Biochemist: The target is ribosome hibernation promoting factor from Planctomycetota: MQVTVSARHMEVSQKLREYAEEKAQKFPHFYDRVLSAEIVFDVEGIRHRCDIIVRGDHHTTFVAKEEHENPYAAFDAAEKDLERQLNRHKERHRNRKHPGMDGSPGGA

The starting antibody Fv, numbered sequentially along each chain, is: VH: QITLKESGPTLVKPTQTLTLTCTVSGFSLTKKLVNWIRQPPGKALEWLGVIANNGDTAYNAAFMSRLTITKDNSKNQVVLTMNNMDPVDTATYYCARIDFGVSTWVFDYWGQGTLVTVSS VL: DIQMTQSPSSLSASVGDRVTITCKASQDIGFELAWYQQKPGKAPKLLIYDDDTRATGVPDRFSGSGYGTDFTFTISSLQPEDIATYFCQQAYEFPLTFGQGTKLEIK

Where do they meet?

Structural biologist: Every structure and binding outcome here is computed rather than measured. The heavy chain covers the target's V43, G45, I46 and H48. The light chain meets its loop residue N70 and helical K15, Y72 and A73. Both reach target E69.

Biochemist: Suppose heavy-chain N54K and light-chain D52Q are present. Is this a poorer binder?

Structural biologist: Yes, a far poorer one is predicted. In the parent sequence, our best so far, heavy-chain N54 grazes target E44 and G45, while light-chain D52 in CDR-L2 forms a salt bridge with target K15. Losing that charge may hurt, but this candidate cannot be placed reliably.

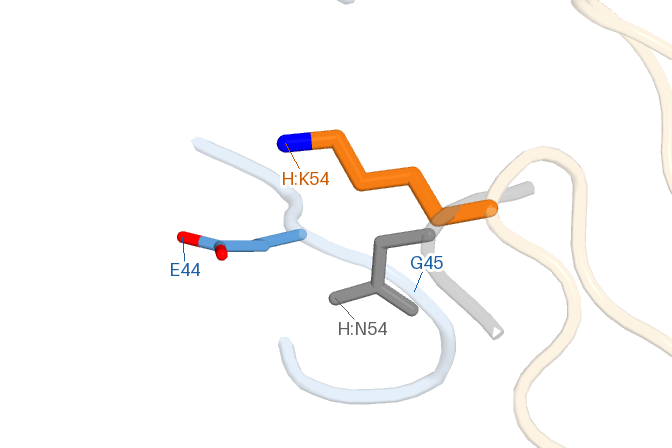
Heavy-chain N54K near target E44 and G45, with the old side chain gray, the new orange and target residues blue. In every panel, a dashed line is a polar contact in that particular model; the text follows the consensus of the predictions, so the two can differ.

Biochemist: Does heavy-chain N54K with A58T retain, exceed or fall short of the parent sequence's binding?

Structural biologist: It retains it in the prediction. In CDR-H2, lysine pairs with target E44 and threonine rests against I46, without evident benefit. Neither is kept, but light-chain D52Q now looks the likelier cause of the previous loss.

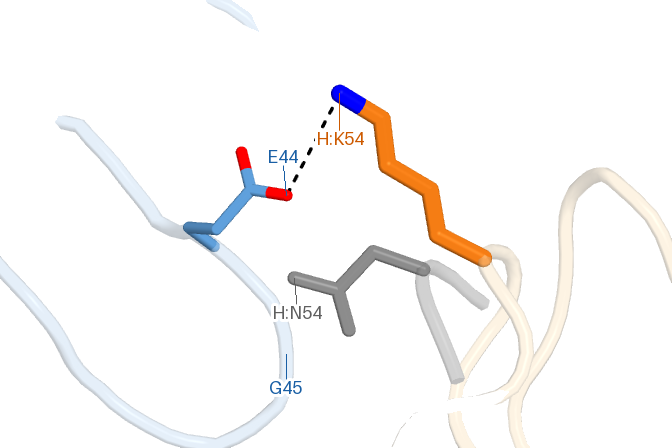
Heavy-chain N54K beside target E44 and G45.

Biochemist: Would heavy-chain G101F with light-chain F31Y make the binder better?

Structural biologist: Probably, yes. Glycine in CDR-H3 only skims target E11, whereas phenylalanine lies against H9 and M10, and neighboring heavy-chain F100 gains a backbone hydrogen bond with target E11. The CDR-L1 tyrosine keeps target K15 but loses Y72. Both mutations carry forward, their contributions unresolved.

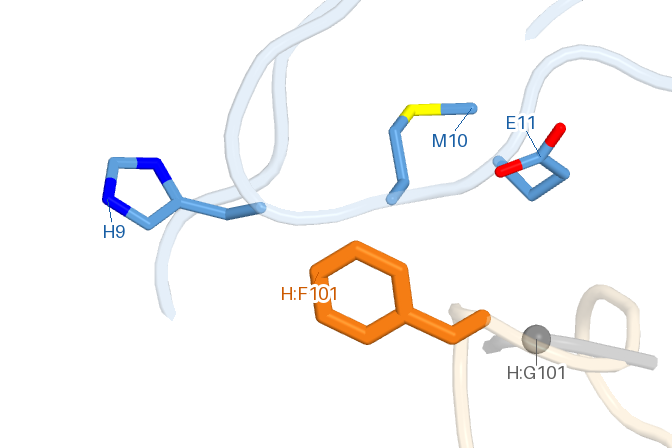
Heavy-chain G101F beside target H9, M10 and E11.

Biochemist: Suppose we add light-chain F94Y. Does binding suffer?

Structural biologist: Yes, predicted binding falls sharply. This CDR-L3 residue keeps its backbone hydrogen bond to target E69 and adds contact with I46, but CDR-H3 loses packing against target H9 and H48. The hydroxyl may shift the fit unfavorably, despite new hydrogen bonds to target S13. Phenylalanine stays.

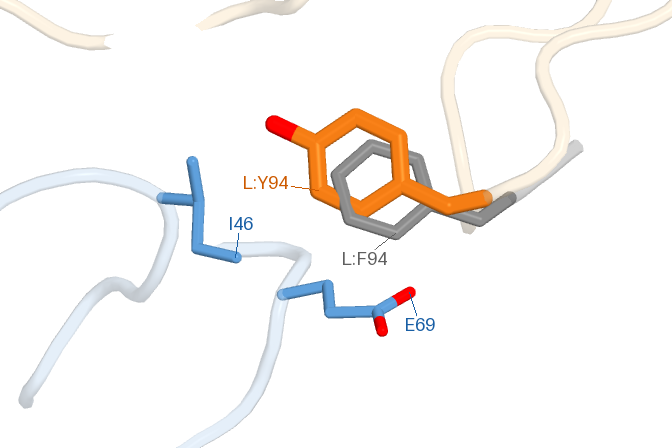
Light-chain F94Y beside target I46 and E69.

Biochemist: How does light-chain A55F compare with the parent sequence?

Structural biologist: It exceeds it in predicted binding and is kept. Neither residue at this CDR-L2 position steadily touches the target. Elsewhere, light-chain Y31 gains packing against target Y72 and contacts around N70 rearrange, but no direct contact explains the gain.

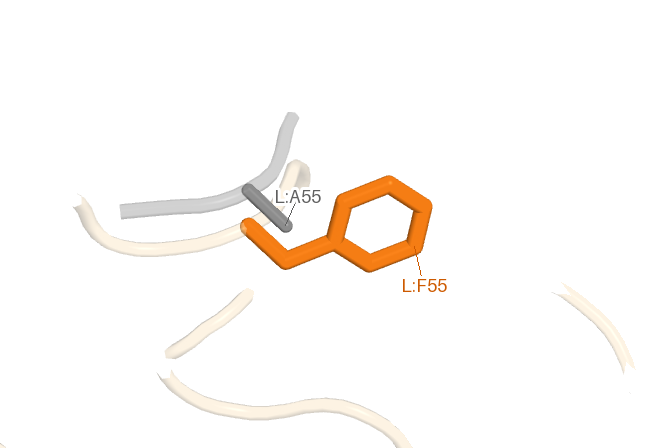
Light-chain A55F, with no target residue close enough to draw.

Biochemist: Would heavy-chain F100L with W105N improve the binder?

Structural biologist: Probably not; it looks far worse, so both are dropped. Leucine still meets target M10 and V43 but loses H48 and the E11 backbone bond. Asparagine keeps the bond to target E69 but loses I46 and H48. Large rings plausibly cover this surface better, though neither mutation is isolated.

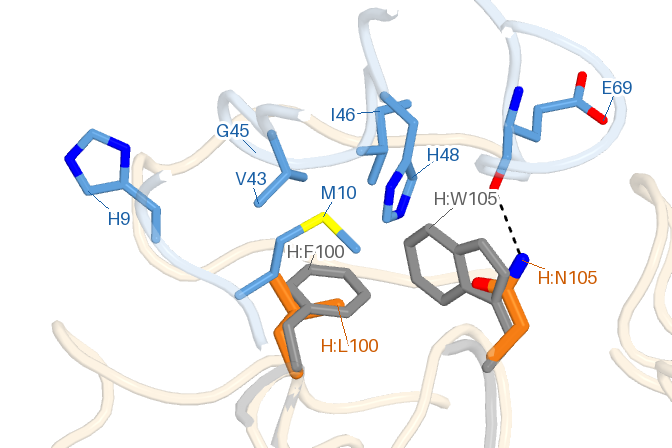
Heavy-chain F100L and W105N near target M10, V43, I46, H48 and E69.

Biochemist: Suppose the candidate carries heavy-chain T57W. Is it poorer?

Structural biologist: No, it is predicted to be about as good. Like threonine, the bulkier tryptophan only brushes target I46, so the parent sequence stands.

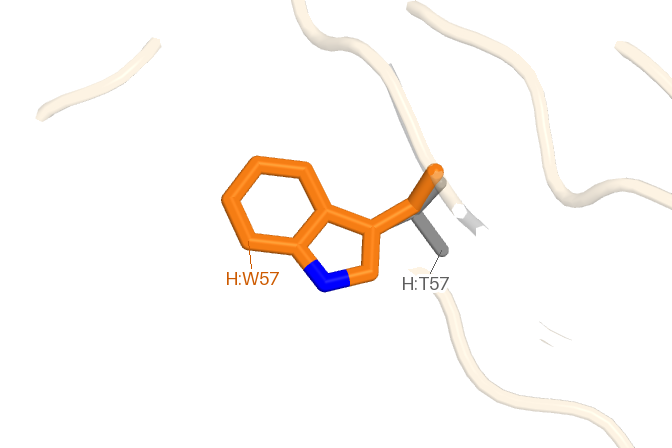
Heavy-chain T57W, with no target residue close enough to draw.

Biochemist: Does heavy-chain D56E match, exceed or fall short of the parent sequence?

Structural biologist: It matches it in modelled binding. Both acids lie against target I46. The longer glutamate also hydrogen-bonds to that residue's backbone, but brings no clear advantage and is not kept.

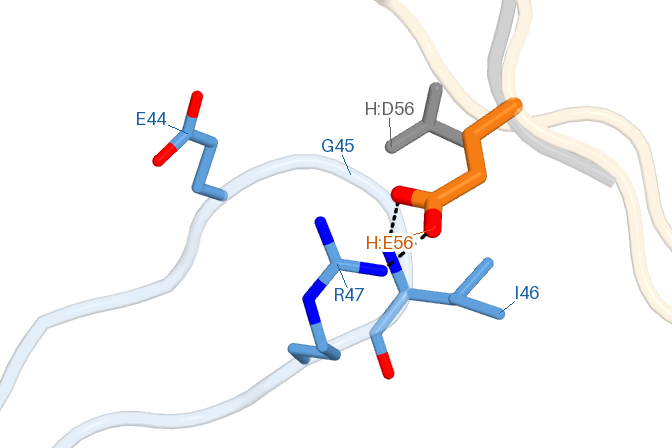
Heavy-chain D56E near target E44, G45, I46 and R47.

Biochemist: Would heavy-chain D56E with F101G be better?

Structural biologist: Probably not; it looks worse and is set aside. Glutamate makes the same bond, while glycine gives up packing against target H9, M10 and E11. Since D56E alone is neutral, the loss points to the missing phenylalanine.

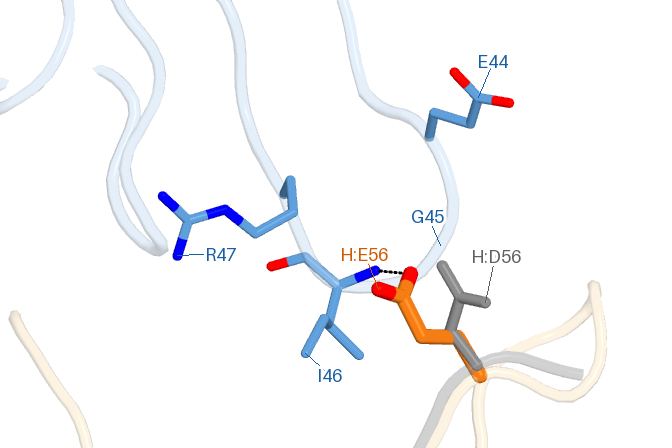
Heavy-chain D56E beside target E44, G45, I46 and R47.

Biochemist: Suppose light-chain G30Y and Y92V are present. Is the binder poorer?

Structural biologist: No, a better one is predicted, and both join the parent sequence. Where glycine has no steady contact, the CDR-L1 tyrosine lies across target Y19, Y72, A73 and D76, hydrogen-bonding to D76. The CDR-L3 valine keeps target N70 but releases A73. Covering the helices plausibly helps, although either mutation could contribute.

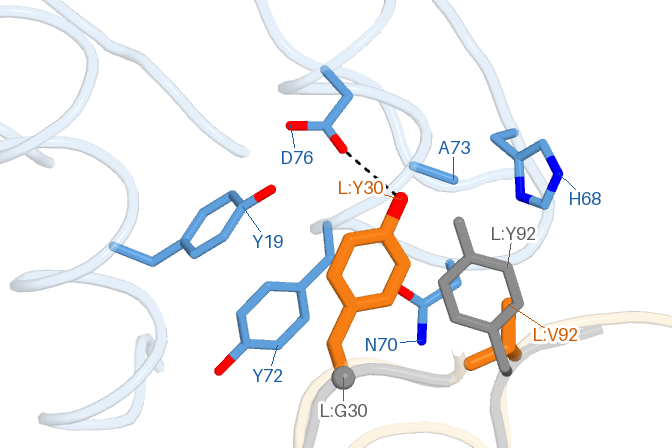
Light-chain G30Y and Y92V near target Y19, N70, Y72, A73 and D76.

Biochemist: Where does heavy-chain W105Y with light-chain V92L stand against the parent sequence?

Structural biologist: It retains the predicted binding. Tyrosine keeps the bond to target E69's backbone, trading I46 packing for E69 packing and a hydrogen bond to H48. Leucine adds target Y72 and a backbone bond to N70. However, CDR-L1 loses some packing and light-chain E93 nears the like-charged target E69, perhaps offsetting those gains. Neither is adopted.

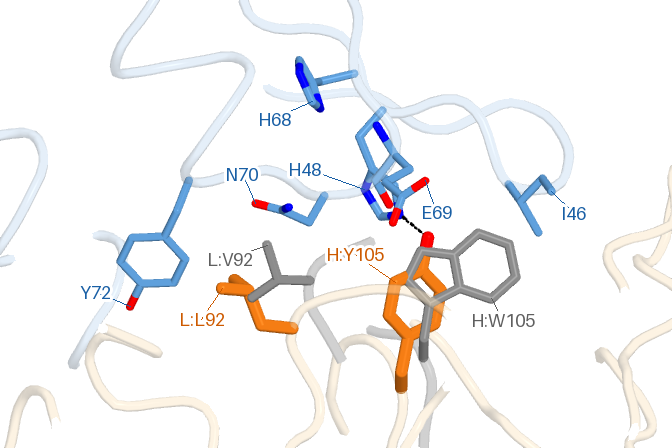
Heavy-chain W105Y and light-chain V92L near target I46, H48, E69, N70 and Y72.

Biochemist: Would heavy-chain N54D with light-chain Y30F help?

Structural biologist: Probably not; it looks unchanged, and neither is kept. Aspartate, like asparagine, hardly reaches target E44 and G45. Phenylalanine preserves the helical packing without the hydrogen bond to target D76, suggesting that the ring matters more than its hydroxyl.

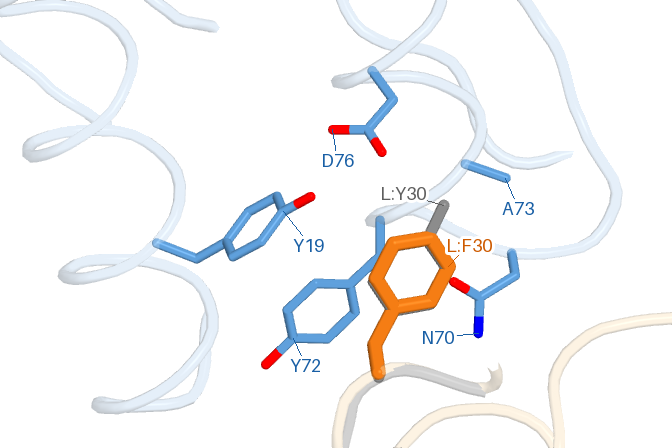
Light-chain Y30F near target Y19, Y72, A73 and D76.

Biochemist: Suppose we take light-chain Y30M with F94N. Does binding weaken?

Structural biologist: Yes, it is expected to weaken. Methionine reaches target Y19 and Y72 but loses A73 and D76. Asparagine loses the packing against target I46 and E69, along with the backbone bond. Either loss could be responsible, and both rings stay.

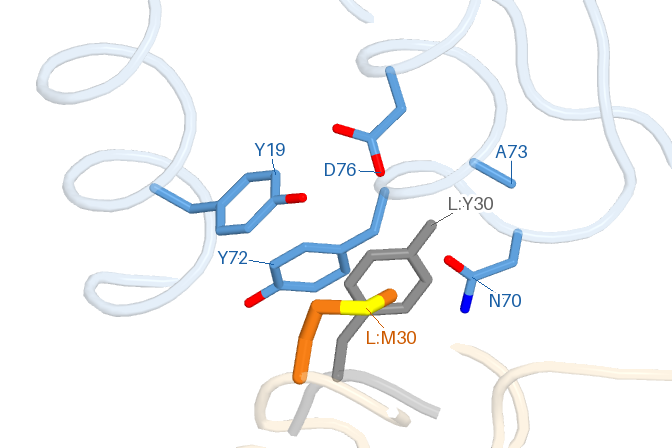
Light-chain Y30M near target Y19, Y72, A73 and D76.

Biochemist: Does light-chain F94I retain, exceed or fall short of the parent sequence's binding?

Structural biologist: It is predicted to retain it, and is not adopted. Isoleucine loses target I46 but keeps the packing and backbone bond with E69. Given the tyrosine and asparagine candidates, this position seems to prefer a nonpolar side chain, aromatic or not.

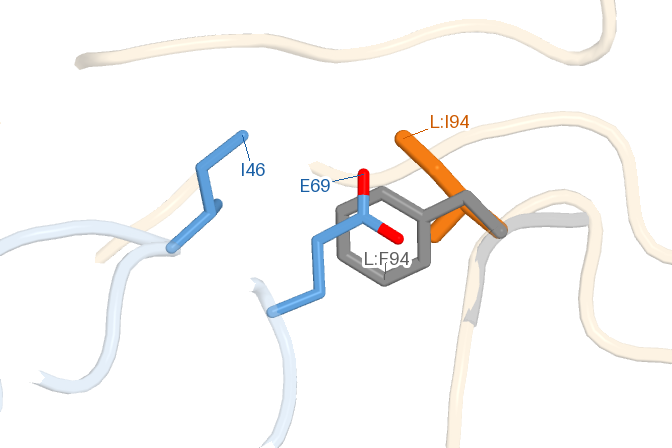
Light-chain F94I beside target I46 and E69.

Biochemist: Would heavy-chain F101M with light-chain Y31F make it better?

Structural biologist: Probably not; it looks about the same, so neither carries forward. Methionine loses target H9 but keeps M10, which may suffice. The light-chain phenylalanine meets target K15 and Y72 just as tyrosine does.

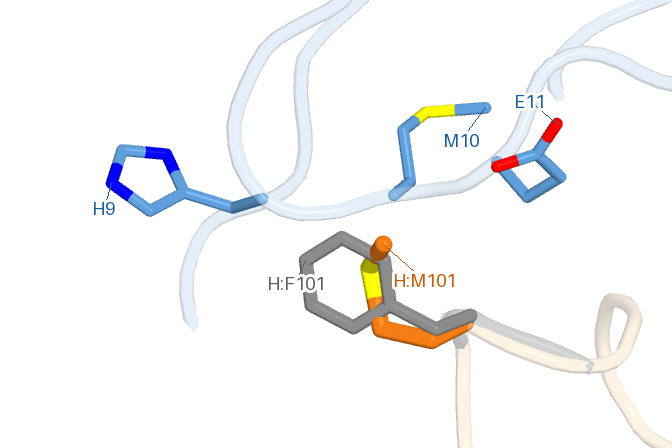
Heavy-chain F101M beside target H9, M10 and E11.

Biochemist: Which candidate is best overall?

Structural biologist: The one with heavy-chain G101F and light-chain G30Y, F31Y, A55F and Y92V. Its interface is confidently modelled, and its predicted binding is far better than the starting sequence's: VH: QITLKESGPTLVKPTQTLTLTCTVSGFSLTKKLVNWIRQPPGKALEWLGVIANNGDTAYNAAFMSRLTITKDNSKNQVVLTMNNMDPVDTATYYCARIDFFVSTWVFDYWGQGTLVTVSS VL: DIQMTQSPSSLSASVGDRVTITCKASQDIYYELAWYQQKPGKAPKLLIYDDDTRFTGVPDRFSGSGYGTDFTFTISSLQPEDIATYFCQQAVEFPLTFGQGTKLEIK

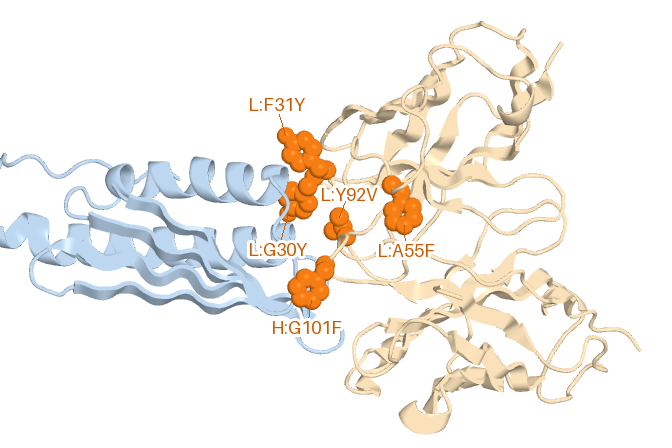
The final complex, with the target pale blue, the binder pale orange and side chains that differ from the start as orange spheres.

Biochemist: What does this target want from a binder?

Structural biologist: In the heavy chain, the predictions favor aromatic residues at 100 and 105, around target V43, I46 and H48, and a sizeable hydrophobic side chain at 101 against target M10. Extra polar contacts from CDR-H2 add little.

In the light chain, they favor rings at 30 and 31 against the target's helices, valine or leucine at 92, and phenylalanine or isoleucine at 94. Aspartate at 52 probably matters opposite target K15, and phenylalanine at 55 helps for unclear reasons.

They argue against glycine at heavy-chain 101, shrinking heavy-chain 100 and 105 together, polar groups at light-chain 94 and, more tentatively, removing the charge at light-chain 52.